# Designing a nanobody against a plant glycosyltransferase

The surface this nanobody covers is a set of strands bordered by helices and loops, where charged side chains lie among aromatic and aliphatic ones. It belongs to a glycosyltransferase from the asterids, and the sequence shown may be only one domain of the enzyme.

Target sequence: MTISRQGKKQKVLMFPWLGHGHISPFLELAKKLNNTNLFDIYLCSTPANVSSIKKPLANDGSLAVRFIELHLRELPDLPPHLHTTNGLPLHLMPTLKKAFDKASPKFSRILEELQPDLLIYDLIQH

Starting nanobody, 114 residues: QVQLVESGGGLVQVGGSLRLSCVVSGSVSSLFNMGWYRQAPGKRREMVADIFITGTINYAGSVKGRFTISRDNAKKTSYLQMNNVKPEDTGVYYCRLINRGDYWGQGTQVTVSS

In silico complex, binder last:
Amino acid sequence: MTISRQGKKQKVLMFPWLGHGHISPFLELAKKLNNTNLFDIYLCSTPANVSSIKKPLANDGSLAVRFIELHLRELPDLPPHLHTTNGLPLHLMPTLKKAFDKASPKFSRILEELQPDLLIYDLIQH
Amino acid sequence: QVQLVESGGGLVQVGGSLRLSCVVSGSVSSLFNMGWYRQAPGKRREMVADIFITGTINYAGSVKGRFTISRDNAKKTSYLQMNNVKPEDTGVYYCRLINRGDYWGQGTQVTVSS
């Protein structure tokens, strides 16, 4: 059996809070880490945020980060397009936080399979 | 104890199509993260596409709209469908199991000729 270990890179998983103001700094850090050629960088967020980041303007850059979607539970007053703080009515913020907390088992599954060498996350802030 | 075997490489004409397969054998869960990478002569190995256990798919900008990654969990197989190939798609294509062990296949050559 021949095994190639060319360019072993450390896996970094980024898990910011669900708003543009939290995600943007993580993307800037990802650019810097990617330039070192020492890291494979993954960013976990909801489909709504991932879709927003991948818009044509973001699509023009190199792929500095690979996305992993975290699918929150769909609720009647919190459909999937509202799984983001961007433009979210203030009264729905507690509902989003609850849905995010309930996704802990799904996030654990992502961690178990990916086995990142480093997890970078922020504390939930308002 | 995990092995990845690529197949389906070969010579293809510009604008043509080719389907690569990667079979994973050994102890691996029924859901797994897979990636396809390529390396052209004189260049670094680059990501082409990956698919995660959540169903999320990422593509390199250079192949988006032309290549499609998929997987068959029952067969422990990932596929890379390459359509409308271009000369710059020439290279050795590797599949990768993206997990703790981080396994790679030995590669399959794809050559795009005019």

Residues are numbered sequentially along each chain, without an antibody numbering scheme. All structures and binding effects here are calculated, and none has been measured.

At the start, the binder's CDR2 lies along the target's R66 to E69 strand and reaches the helix carrying R109, I110 and E113. CDR3 meets the target's K11, D40 and Q115. Each variant is built from, and compared with, the working design, meaning the best one so far.

## 1. I53L

Problem: The binder's I53, in CDR2, rests against R109 and E113 on the target helix. What happens when it becomes its isomer, leucine?

Solution: The mutation is predicted to improve binding, and L53 enters the working design. It keeps both contacts and adds the target's I110. Leucine branches one carbon farther from the backbone, which probably lets it reach this hydrophobic residue.

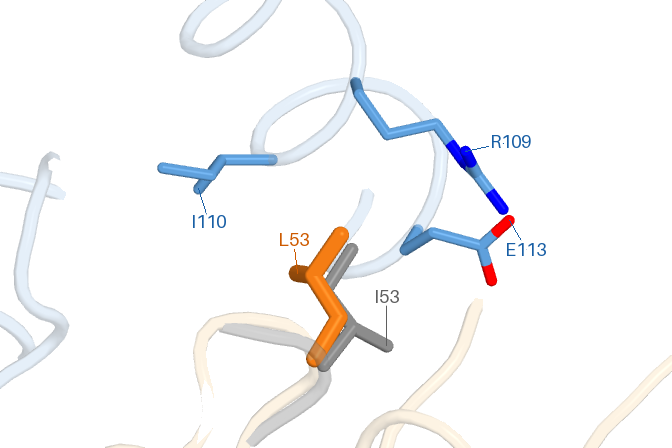
I53L beside the target's R109, I110 and E113, with the old side chain in gray, the new one in orange and target residues in blue. Each close-up shows one of several predicted models, with close polar atoms joined by dashes; only those that persist from model to model count as bonds in the text.

## 2. F52K

Problem: In CDR2, F52 lies against the target's Y42 and I68. How does lysine fare in place of the ring?

Solution: Predicted binding is far weaker, and the working design stands. The variant has no reliable bound arrangement. A likely reason is that lysine brings a charge to a largely nonpolar patch, with the target's positive R66 nearby.

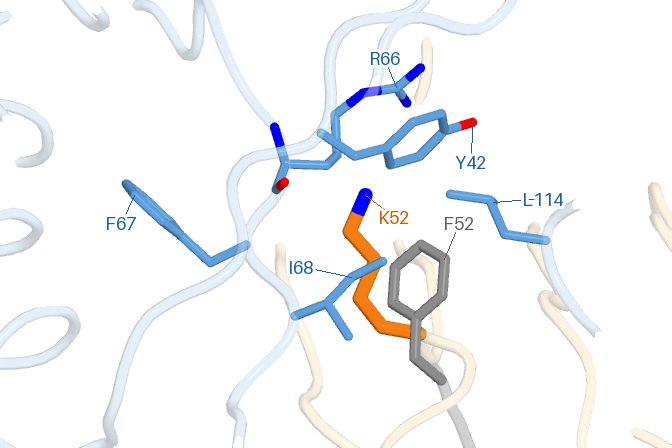
F52K, laid onto the earlier design's pose, with the target's Y42, R66, F67, I68 and L114.

## 3. D50N and F52L

Problem: The binder's D50, in CDR2, forms a salt bridge with the target's R66, while F52 covers Y42 and I68. What follows from a neutral amide at 50 and leucine at 52?

Solution: The pair is predicted to destabilize the complex severely and is dropped. No dependable pose emerges. Asparagine cannot form the salt bridge, and leucine may cover the patch less well, but the two effects cannot be separated.

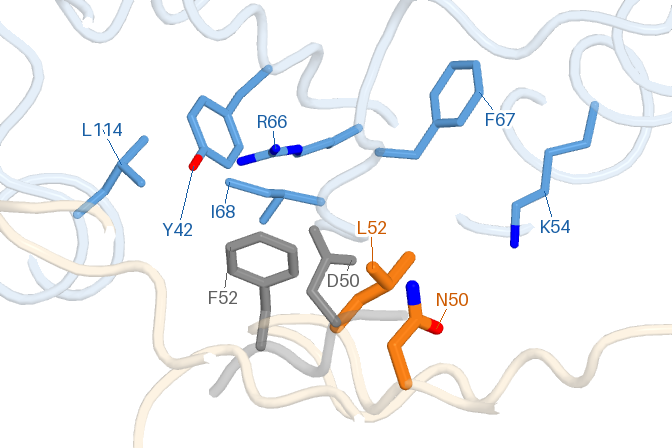
D50N and F52L with the target's Y42, K54, R66, F67, I68 and L114.

## 4. T54H and N58L

Problem: In CDR2, T54 hydrogen-bonds to the backbone of the target's E69, touches E69 and I110, and bonds to H71 through its own backbone. N58 leans on the target's R66 and hydrogen-bonds to the backbone of F67. What do histidine and leucine do here?

Solution: The predicted effect is strongly negative, so neither is kept. The binder's placement becomes uncertain. Histidine may be too bulky for threonine's place, and leucine has no polar group to offer the strand. Either or both could be responsible.

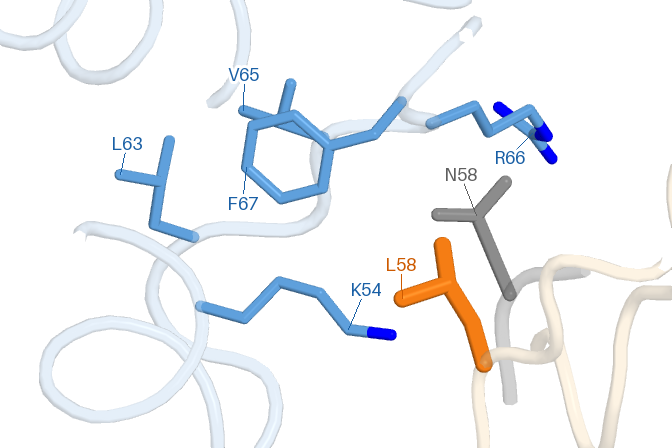
N58L, one of the two mutations, with the target's K54, L63, V65, R66 and F67.

## 5. F32P and F52M

Problem: The binder's F32, in CDR1, touches the target's E113, and F52 contacts Y42 and I68. What if these rings become proline and methionine, respectively?

Solution: Predicted binding is stronger, and both mutations join the working design. P32 and M52 touch the same target residues as before, so the contacts do not explain the gain. Flexible, nonpolar methionine may fit the patch more closely, or proline may steady CDR1. Neither can be credited alone.

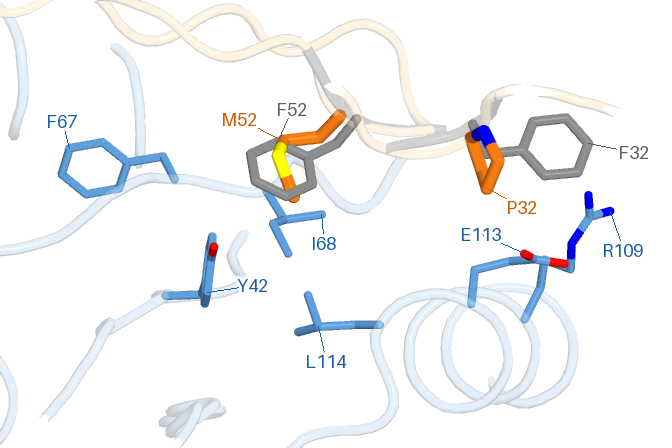
F32P and F52M with the target's Y42, F67, I68, R109, E113 and L114.

## 6. T54V

Problem: The binder's T54 hydrogen-bonds to the target's E69 backbone and sits against E69 and I110. Valine has nearly the same shape, with a methyl replacing the hydroxyl. How does it compare?

Solution: Valine is predicted to impair binding greatly, and T54 stays. V54 touches only the target's H71, having lost both the hydrogen bond and the former packing. The hydroxyl probably helps hold this part of CDR2 on the strand.

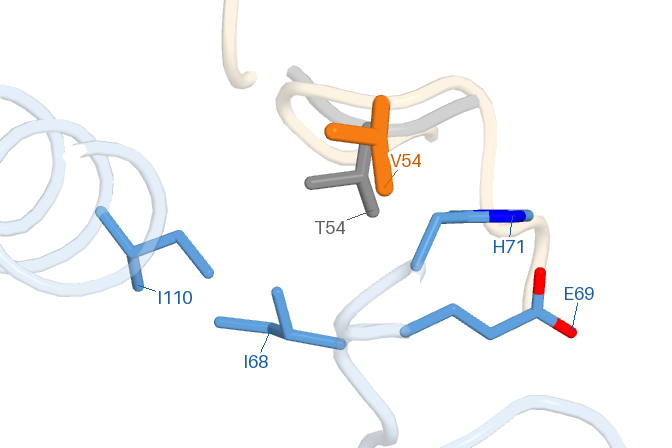
T54V with the target's I68, E69, H71 and I110.

## 7. N99T

Problem: In CDR3, N99 hydrogen-bonds through its backbone to the target's K11. What is the effect of threonine, another small polar residue?

Solution: Predicted binding is essentially unchanged, and so is the working design. T99 keeps the bond, as one might expect of a main-chain contact. The binder's R100 gains a hydrogen bond to the target's Q115, with no evident benefit.

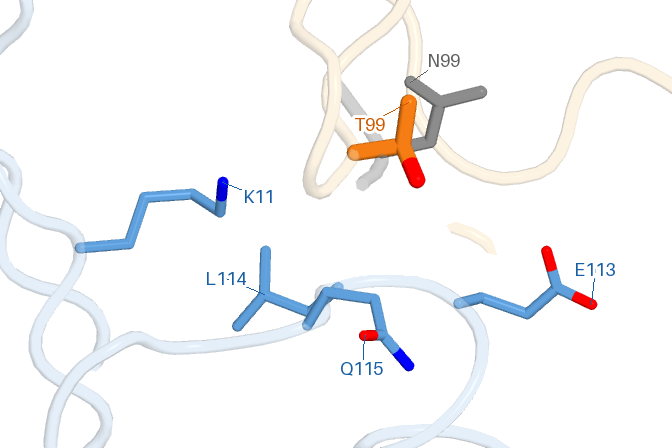
N99T with the target's K11, E113, L114 and Q115.

## 8. N99L

Problem: The binder's N99 still makes its backbone bond to the target's K11. What does a hydrophobic leucine do there?

Solution: The predicted effect is about neutral, and N99 remains. L99 loses the bond and only grazes the target's E113. The binder's I98 now meets the target's K11 and L114, while its R96 comes near the like charge of K11 and its R100 leaves Q115. These gains and losses may roughly cancel.

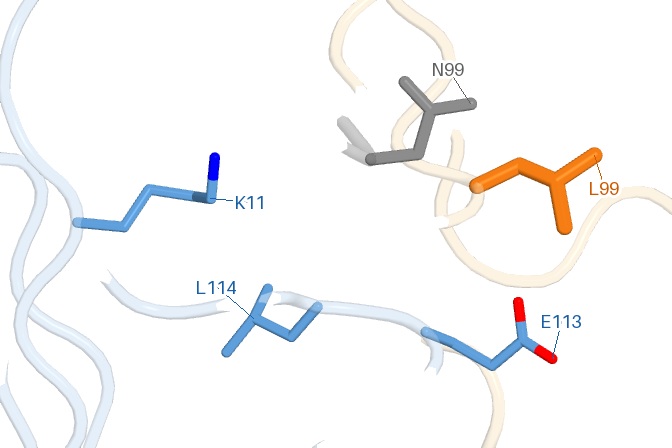
N99L with the target's K11, E113 and L114.

## 9. T56F

Problem: In CDR2, T56 lies across the target's F67, I68 and E69, hydrogen-bonding to both the backbone and side chain of E69. How does phenylalanine compare?

Solution: A large destabilization of the complex is predicted, and the mutation is set aside. No trustworthy pose is found. The ring cannot make threonine's side-chain hydrogen bonds and is probably too large to lie so close to the strand.

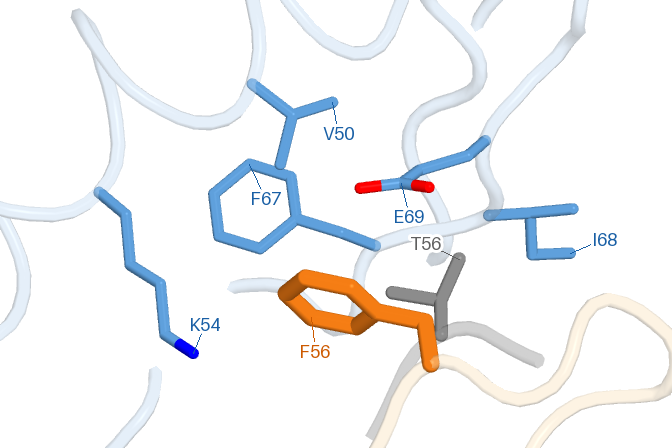
T56F with the target's V50, K54, F67, I68 and E69.

## 10. N33V and L53I

Problem: The binder's N33, in CDR1, only brushes the target's E113 and L114, while L53 contacts R109, I110 and E113. What happens with valine at 33 and isoleucine back at 53?

Solution: Together they are predicted to impair binding sharply, and neither is carried forward. The binder shifts: V33 meets the target's Y42, and I53 retains just a faint contact with E113. The binder's T54 loses its hold on E69, its M47 leaves R66, and its D102 approaches the target's similarly charged D40. Variant 1 suggests that giving up leucine contributes, but valine's share is unknown.

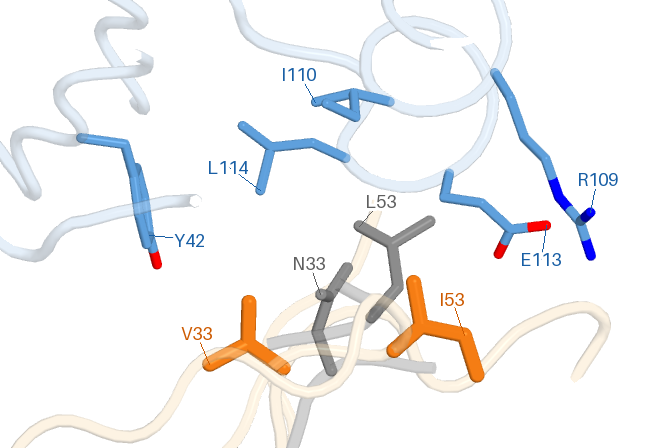
N33V and L53I with the target's Y42, R109, I110, E113 and L114.

## 11. N58V

Problem: The binder's N58 rests on the target's R66 and hydrogen-bonds to the F67 backbone. What does valine do at this position?

Solution: Predicted binding becomes much weaker, so N58 is retained. The variant yields no convincing pose. Valine, like the leucine in variant 4, lacks the amide, which suggests that a side-chain hydrogen bond to the strand matters here.

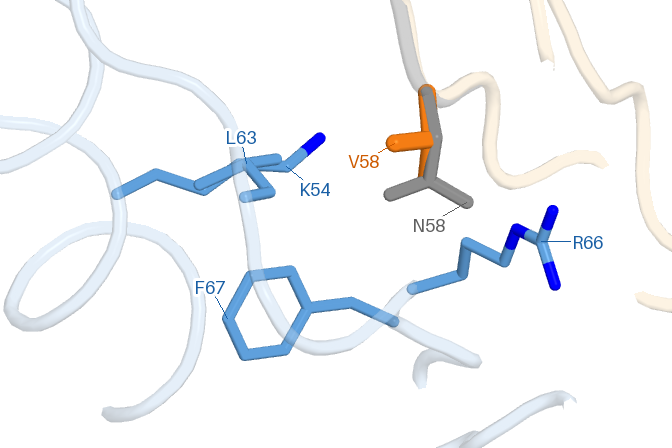
N58V, laid onto the earlier design's pose, with the target's K54, L63, R66 and F67.

## 12. I57V

Problem: In CDR2, I57 hydrogen-bonds through its backbone to the target's K54. What follows from shortening it to valine?

Solution: The complex is predicted to be about as stable as before, and the working design keeps I57. V57 preserves the backbone bond, and the binder's R100 adds a hydrogen bond to the target's Q115. The deleted methyl apparently does little at the interface.

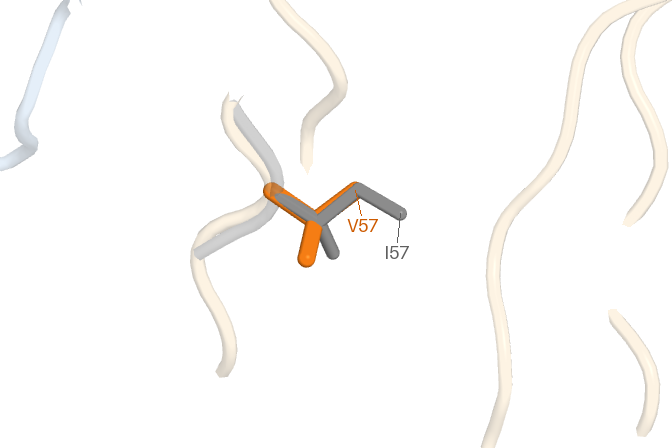
I57V, with no target residue close enough to be drawn.

## 13. N99Y

Problem: The binder's N99 contacts the target's K11 by its backbone. How does a large aromatic tyrosine fare?

Solution: There is no appreciable predicted effect, and the mutation is not adopted. Much as with leucine, Y99 gives up the bond and skims the target's E113. The binder's I98 and Y37 gain contact with the target's K11 and R66, respectively, while its R96 nears the positive K11 and its R100 loses Q115. CDR3 seems able to rearrange here at little cost.

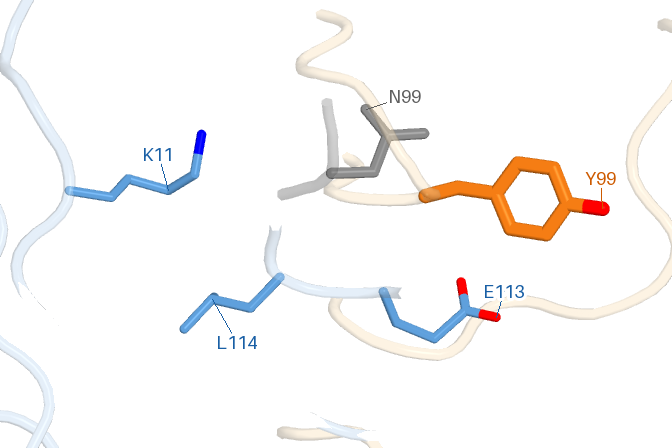
N99Y with the target's K11, E113 and L114.

## 14. T54S

Problem: The binder's T54 bonds to the target's E69 backbone and nestles against E69 and I110. Serine keeps the hydroxyl and omits the methyl. What is the result?

Solution: The predicted effect is heavily negative, and threonine stays. S54 makes the hydrogen bond but loses the packing. Taken with variant 6, this suggests that the site needs both the hydroxyl to bond and the methyl to fill space.

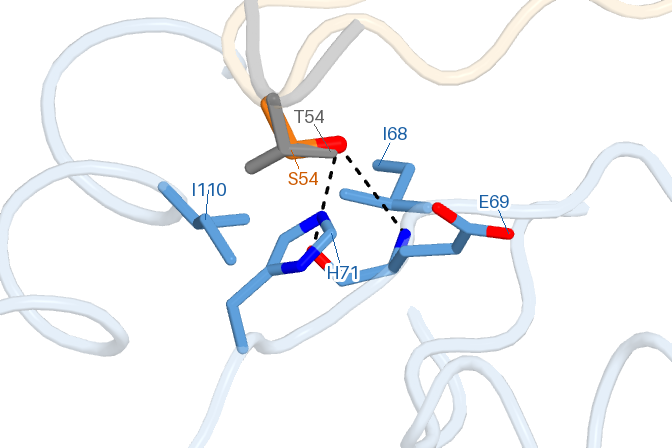
T54S with the target's I68, E69, H71 and I110.

## 15. M52W

Problem: The binder's M52 covers the target's Y42 and I68. What does the larger tryptophan do on this patch?

Solution: Tryptophan is predicted to destabilize the complex substantially, so M52 remains. W52 keeps both contacts and reaches the target's L114, but the binder's L53 loses I110 and E113. The extra bulk probably pries its neighbor off the helix.

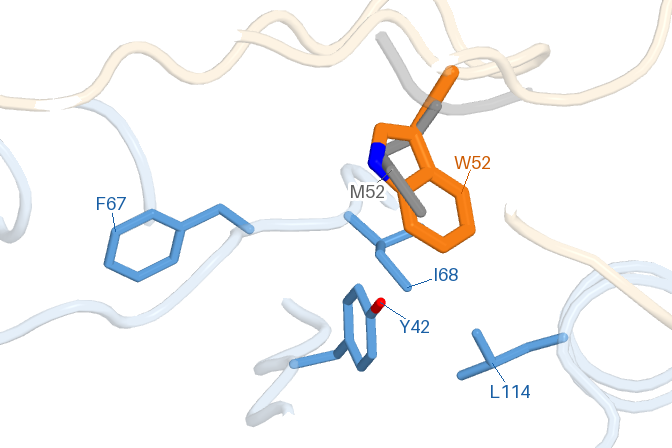
M52W with the target's Y42, F67, I68 and L114.

## 16. I57K

Problem: The binder's I57 meets the target only by its backbone bond to K54. What happens with a long, positively charged lysine?

Solution: The mutation is predicted to stabilize the complex, and K57 joins the working design. The backbone bond persists. In CDR1, S29 gains a hydrogen bond to the target's E113, while P32 loses contact with it. The lysine side chain has no target partner, so the contacts give no direct explanation.

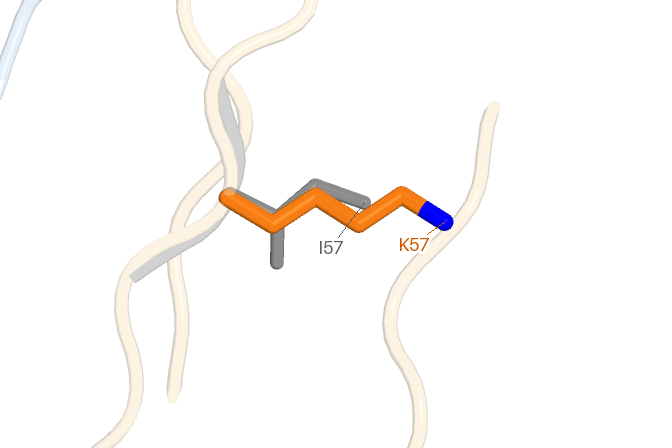
I57K, with no target residue near enough to be shown.

## What this target wants from a binder

The best design is variant 16, which carries F32P, F52M, I53L and I57K. Its predicted binding is much stronger than that of the starting nanobody, and its interface is modelled with confidence.

Final sequence: QVQLVESGGGLVQVGGSLRLSCVVSGSVSSLPNMGWYRQAPGKRREMVADIMLTGTKNYAGSVKGRFTISRDNAKKTSYLQMNNVKPEDTGVYYCRLINRGDYWGQGTQVTVSS

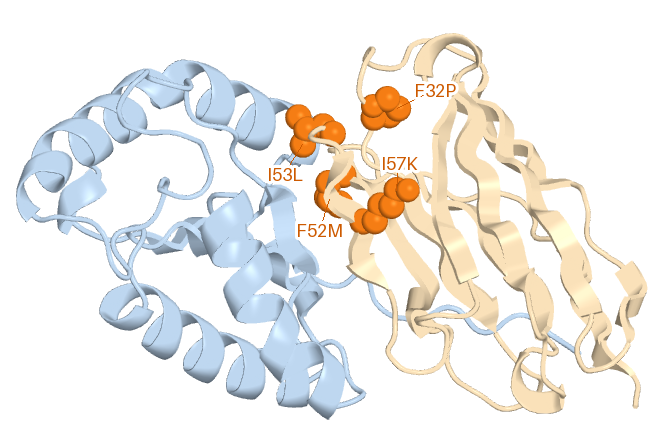
The whole final complex, with the target in pale blue, the binder in pale orange and side chains that differ from the start as orange spheres.

The predictions favor a CDR2 that follows the target's R66 to E69 strand with small polar side chains. The binder's T54 and T56 hydrogen-bond to the E69 backbone while packing closely, and N58 bonds to the F67 backbone. Every variant replacing one of them is predicted to bind far more weakly, even with serine at 54.

Beside these, the predictions favor nonpolar side chains of moderate size: leucine at binder position 53 against the target's R109, I110 and E113, and methionine at 52 against Y42 and I68, though methionine was introduced only together with P32. The salt bridges from the binder's D50 to the target's R66, and from its R96 to D40, persist in the best design, but neither was tested alone.

Binder positions 57 and 99, which bond through their backbones, leave more freedom: lysine is favored at 57, and no replacement tried at 99 stands out. The predictions argue against lysine or tryptophan at 52, and against trading the polar groups at 54, 56 or 58 for hydrophobic ones.